Target, a bacterial nucleoside 2-deoxyribosyltransferase: MIAYLSGAMENAPKEGREWREDISDWLKCELNHGSLDPVVMSKETAIKENAKNYRAWKTTHPEKFKLFIQKIIYSDLTAVISESDYLICLWDENVIRGGGTHAEVTFAFWYKKPVYLVNNLNEIELSSWIEGCTDTIFESFSTLKQFLKIKYGK
Starting binder, a minibinder of 88 residues: MSLYVGFNAKGIPVGASFDGRIVRAAARRYRREHGGAPVSIVKKFNLEDQETLVLVALKSARANADTDDVRAMIVELERLLREVRRRQ

In silico complex, binder last:
Amino acid sequence: MIAYLSGAMENAPKEGREWREDISDWLKCELNHGSLDPVVMSKETAIKENAKNYRAWKTTHPEKFKLFIQKIIYSDLTAVISESDYLICLWDENVIRGGGTHAEVTFAFWYKKPVYLVNNLNEIELSSWIEGCTDTIFESFSTLKQFLKIKYGK
Amino acid sequence: MSLYVGFNAKGIPVGASFDGRIVRAAARRYRREHGGAPVSIVKKFNLEDQETLVLVALKSARANADTDDVRAMIVELERLLREVRRRQ
């Protein structure tokens, strides 16, 4: 089985790389599950498209920037819809400013992919829309791991 | 209807109910009695995965059944498991 690792990137420290690396290693070691890490995927796309400096294009070459970002969006949504079996989502203050995580969770719900959401905010602050899209809400990665081990462990 | 389970830092259940207020009260009591030790609450909407959540909690409680509180938790979780299964 393959998990898509949804959460803030542009607005997160180190693009949310550390928690994704930790959970990816855990999924492989404990469940023999694969993961789709959008931080890794976007870097691979940037290399393939000779676009390592694409963030600067937002001001210098806005149409080129938009075309590149569209490739990233297509890749991420294809991973959610067509390649993943379930989502793990870190919901923290960094996702609120962006739209990508909201969209990924919504598409997961629509295409009947279970969403396992780790909520780092106050329960009241989690929107009804996002809550409605999730299968299970956790307050820590520790309890998420405990749950997944029973659900998917053999 | 949602199922709530609160877990302490060791992953041992300290409260479980379909009423989230009951689980949050159990978490507050646990924190008060254990020097502010954290409790993580899991909320589950899907009936199928509610059974999984009860089984996760039961496995942990049974492995750590060395106090009256944990043994009482096992009894409550067994009751909840029957109720979750009845609704499926």

This enzyme family moves deoxyribose between nucleobases. The structures and the outcomes below are computed, not measured, so every effect is a likely but untested prediction.

The modelled site on the target combines a strand (T136, I137, F138), the loop residues beside it (T134, D135, E139, S140) and helix residues T143, Q146, F147, I150 and K151, with E123 and E131 nearby. It therefore offers apolar and aromatic surface fringed by charge. In the starting binder, strand 3 and the loop after it (I41 to F45) run along the target strand, with backbone hydrogen bonds from K43 to I137 and from F45 to D135. Helix 2 (D49, T52, L53, V56, K59) covers F147, I150 and K151. F7 packs on T143, and R24 forms a salt bridge with E123.

Each variant is compared with the working design, the best binder found up to that point.

### Variant 1: E76→I

The mutation replaces an acidic residue on binder helix 3 with an apolar one. E76 has no steady contact with the target. Against the working design, E76→I is predicted to leave the binder a poorer binder, so E76 stays. The model does not settle on a placement for I76, and the contacts do not explain the drop.

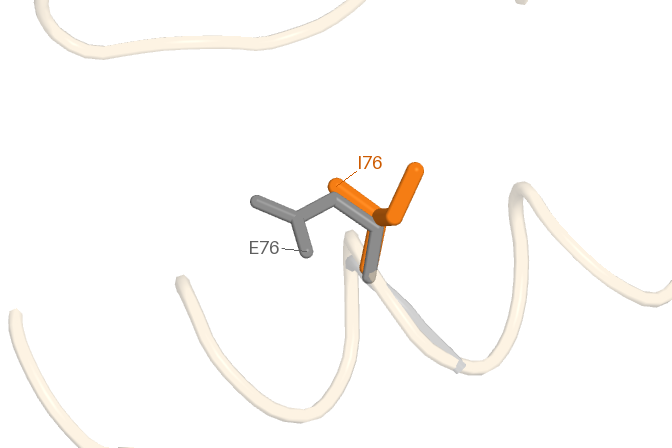
E76→I laid onto the earlier pose, old side chain gray and new one orange, with no target residue (blue) close enough to be drawn. Dashes in these pictures mark polar contacts in a single prediction; the text follows the consensus of the predictions, so the two can differ.

### Variant 2: K59→T

K59, on binder helix 2, packs on target I150. The mutation swaps its long, charged side chain for a short, uncharged one. Benchmarked against the working design, the K59→T variant is predicted to rank far higher for binding, and it becomes the working design. T59 still packs on I150, while binder D49 no longer packs on target K151. A possible reason is that an uncharged side chain suits apolar I150 better than lysine does.

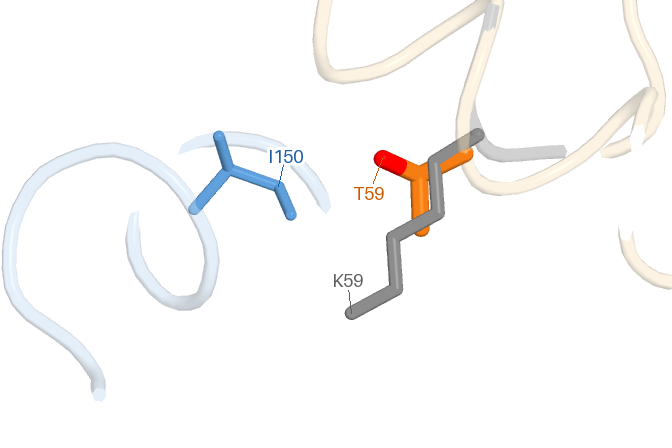
K59→T beside target residue I150.

### Variant 3: F7→Y

F7, on binder strand 1, packs on target T143 and Q146. Tyrosine keeps the aromatic ring and adds a hydroxyl. For binding to the target, F7→Y is predicted to be strongly detrimental, and F7 is kept. No reliable pose emerges for Y7. The added polar group may be poorly accommodated here.

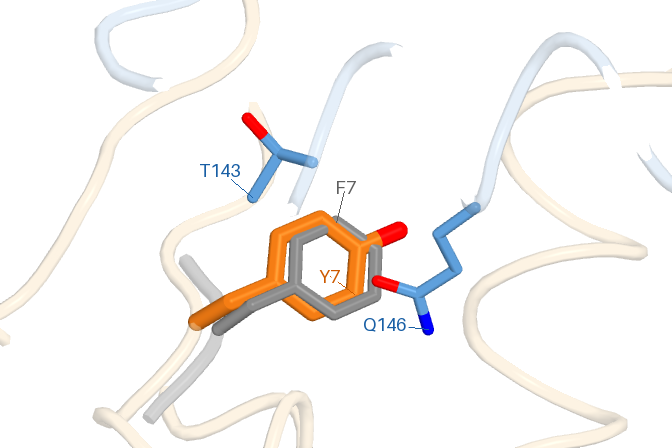
F7→Y beside target residues T143 and Q146.

### Variant 4: L53→F

L53, on binder helix 2, packs on target F147. The mutation puts a larger, aromatic side chain against that ring. Applied to this binder, L53→F is predicted to be highly detrimental to binding the target, and the working design keeps L53. The model is unsure where F53 sits. Its extra bulk is a plausible cause.

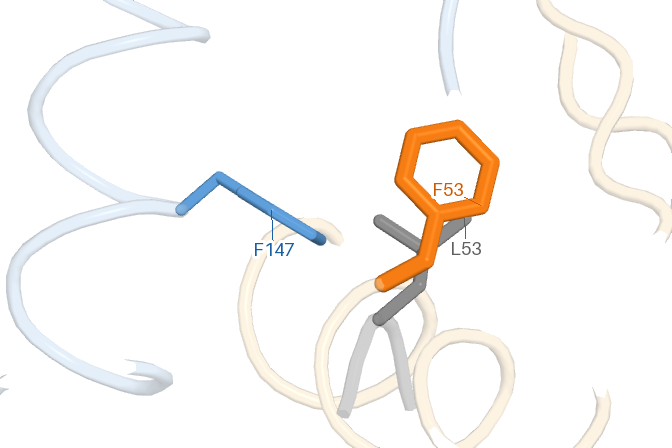
L53→F beside target residue F147.

### Variant 5: V42→I

V42, on binder strand 3, packs on target F138 and T143. Isoleucine is equally apolar but slightly larger. Should V42→I be made, recognition of the target is predicted to deteriorate sharply, so V42 remains. The contacts of I42 cannot be read with confidence. Since polarity hardly changes, the added size is the likelier problem.

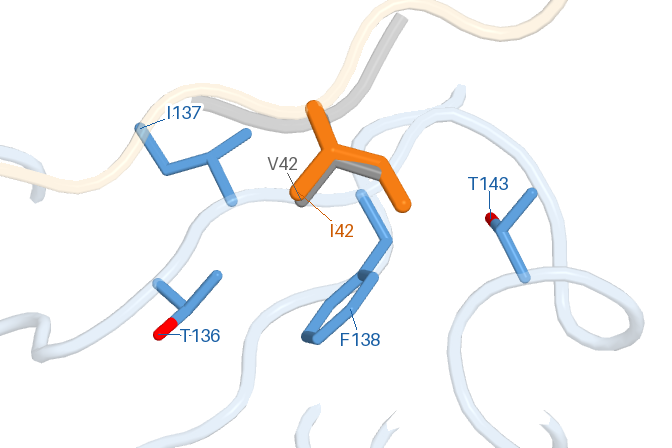
V42→I laid onto the earlier pose, near target residues T136, I137, F138 and T143.

### Variant 6: L53→D

The same leucine, still packed on target F147, is now replaced by a shorter, negatively charged residue. Against the working design, L53→D is predicted to leave the binder a far poorer binder, and the mutation is dropped. D53 has no dependable placement. A charge is probably a poor partner for the apolar ring of F147.

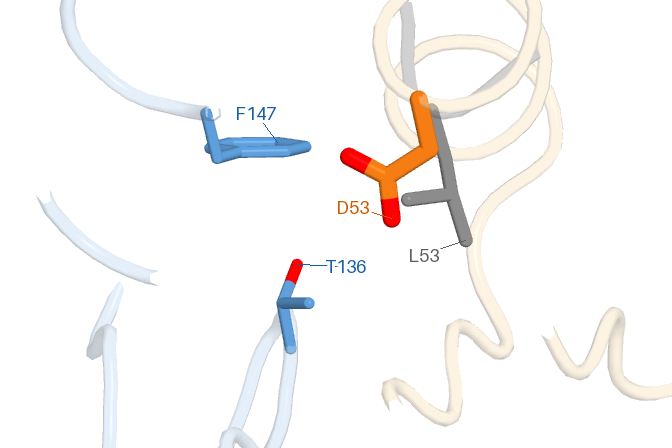
L53→D laid onto the earlier pose, near target residues T136 and F147.

### Variant 7: F45→S

F45, in the binder loop after strand 3, packs on target E131 and I137, and its backbone hydrogen-bonds with the backbone of D135. Serine is small and polar. Benchmarked against the working design, the F45→S variant is predicted to rank far lower for binding, and F45 stays. The model finds no trustworthy pose for S45. Loss of the large apolar ring is the likely cost.

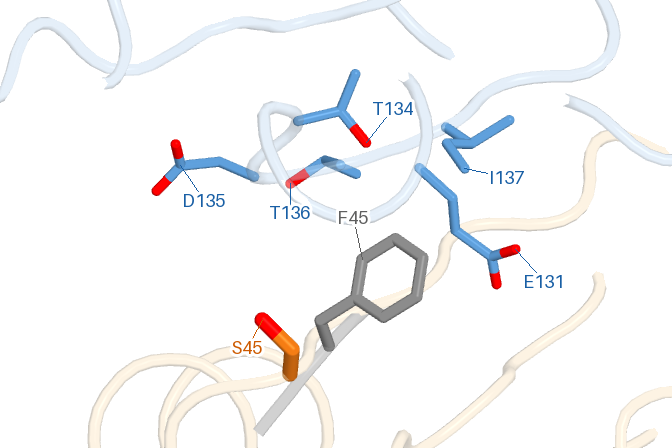
F45→S near target residues E131, T134, D135, T136 and I137.

### Variant 8: L53→Y

Here L53, the partner of target F147, gives way to a large aromatic residue with a hydroxyl. For binding to the target, L53→Y is predicted to be severely detrimental, and L53 is retained. Y53 is not placed with confidence. As with phenylalanine at this position, excess size may be to blame.

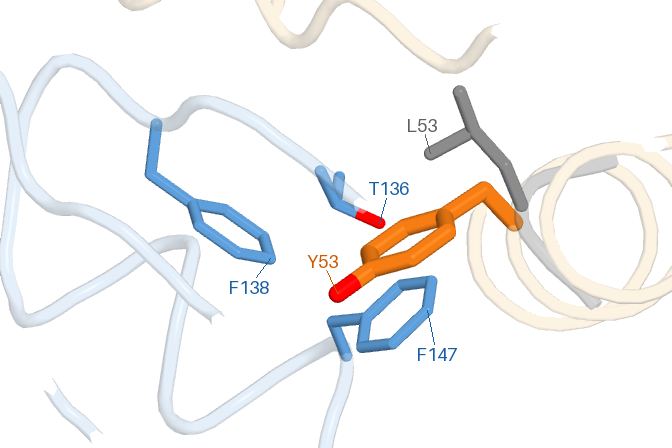
L53→Y laid onto the earlier pose, near target residues T136, F138 and F147.

### Variant 9: R32→A

R32, on binder helix 1, makes no steady contact with the target. The mutation removes its long, positively charged side chain. Applied to this binder, R32→A is predicted to be beneficial for binding the target, and it joins K59→T in the working design. A32 makes no steady contact either, so the interface offers no explanation for the gain.

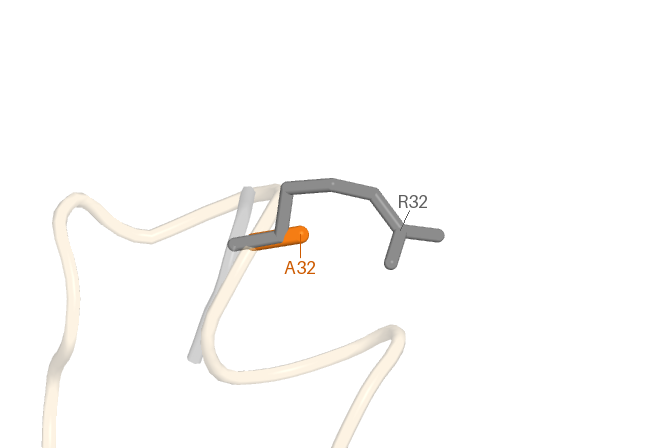
R32→A, with no target residue close enough to be drawn.

### Variant 10: K44→W

K44, on binder strand 3, packs on target D135 and T136 and forms a salt bridge with D135. Tryptophan is uncharged, aromatic and much bulkier. Should K44→W be made, recognition of the target is predicted to deteriorate greatly, so K44 stays for now. W44 has no clear position in the model. Its bulk may be hard to fit beside the target strand.

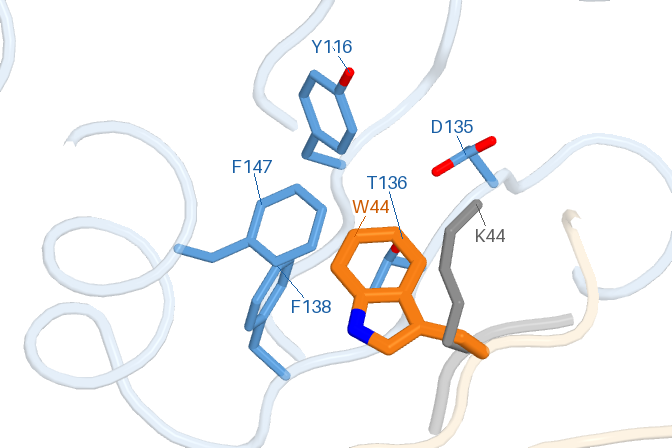
K44→W laid onto the earlier pose, near target residues Y116, D135, T136, F138 and F147.

### Variant 11: M1→Q

M1, at the start of the binder chain, has no steady contact with the target. Glutamine is polar where methionine is apolar. Against the working design, M1→Q is predicted to leave the binder a much poorer binder, and M1 is kept. The pose of Q1 is uncertain, and nothing at the interface accounts for so large a loss.

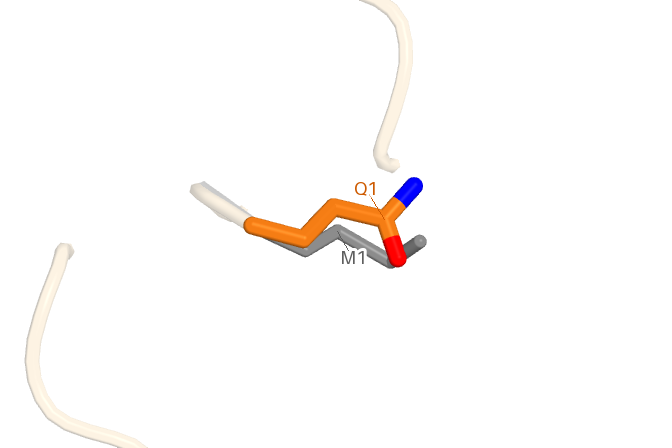
M1→Q, with no target residue close enough to be drawn.

### Variant 12: V39→A

V39, in the binder loop leading into strand 3, has only a marginal contact with target E139. Alanine is smaller and still apolar. Benchmarked against the working design, the V39→A variant is predicted to rank far lower for binding, and V39 remains. A39 is not confidently placed. So slight a contact does not explain the size of the loss.

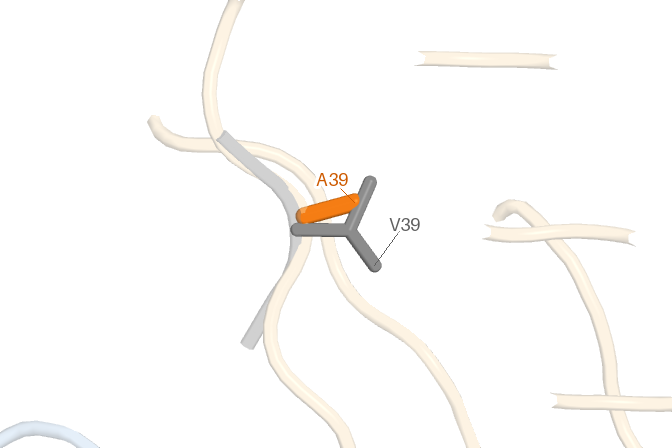
V39→A laid onto the earlier pose, with no target residue close enough to be drawn.

### Variant 13: I41→V

I41, on binder strand 3, uses its backbone to hydrogen-bond to target E139. Valine is a slightly smaller apolar residue. For binding to the target, I41→V is predicted to be markedly detrimental, and I41 stays. The model cannot place V41 reliably. Valine has the same backbone groups, so the recorded contact leaves the loss unexplained.

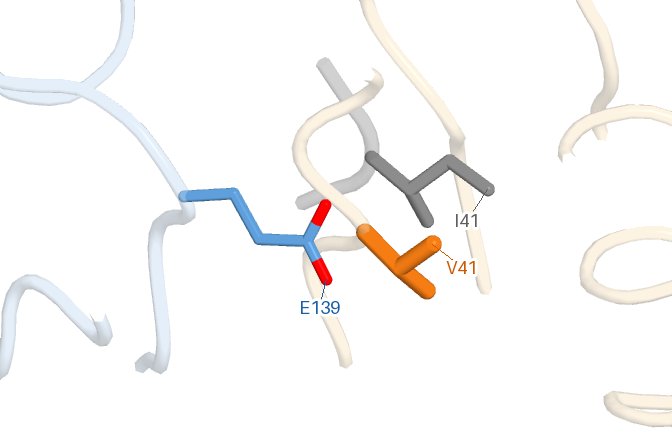
I41→V beside target residue E139.

### Variant 14: K44→A

K44 still packs on target D135 and T136, with its salt bridge to D135. Alanine removes both the charge and most of the side chain. Applied to this binder, K44→A is predicted to be highly beneficial for binding the target, and it enters the working design. A44 itself only grazes D135 and T136. Elsewhere, binder F45 now packs on D135, E48 forms a salt bridge with K151, and D49 hydrogen-bonds to T136. A small residue may let these neighbors engage better.

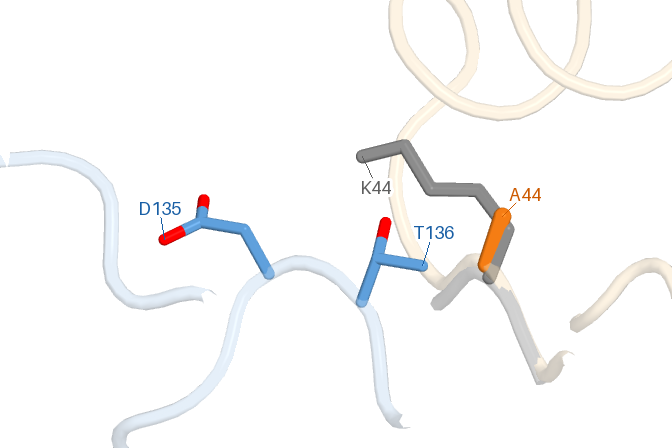
K44→A beside target residues D135 and T136.

### Variant 15: L53→P

L53 again packs on target F147, and proline now takes its place within helix 2. Should L53→P be made, recognition of the target is predicted to deteriorate severely, so L53 is kept. P53 still packs on F147, but E48 loses its salt bridge with K151, and D49 loses both its hydrogen bond to T136 and its packing on F147. Proline generally fits poorly inside a helix, which may disturb these neighbors.

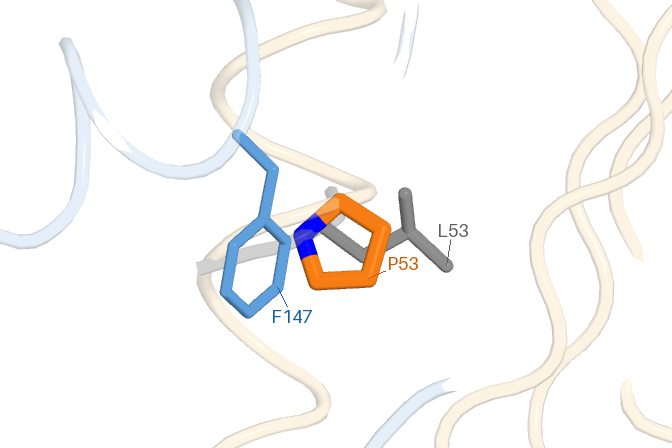
L53→P beside target residue F147.

### The final design

The best design carries K59→T, R32→A and K44→A, and is predicted to bind far better than the starting binder.

Final binder: MSLYVGFNAKGIPVGASFDGRIVRAAARRYRAEHGGAPVSIVKAFNLEDQETLVLVALTSARANADTDDVRAMIVELERLLREVRRRQ

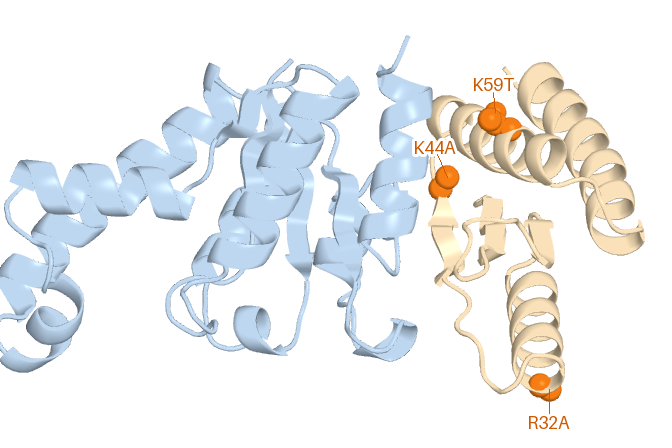
The whole final complex, target pale blue and binder pale orange, with the side chains that differ from the start as orange spheres.

### What this target wants from a binder

The predictions favor an apolar core of closely sized side chains. Facing F147, position 53 favors leucine over larger aromatics, a charge or proline. Position 42 favors valine over isoleucine against F138 and T143, position 7 favors phenylalanine over tyrosine near T143, and position 45 favors a large aromatic over serine beside E131, D135 and I137.

At position 44, next to D135 and T136, small alanine is favored over both lysine and tryptophan, so a salt bridge to D135 is not worth keeping at any price. At position 59, threonine is favored over lysine against I150. Charge still has a modelled role at the edges, where R24 meets E123, K43 meets E131, and E48 and D49 meet K151, though no variant tests these pairs.

Positions 1, 39, 41 and 76 are best left alone, and position 32 favors alanine over arginine, though the contacts explain none of these preferences.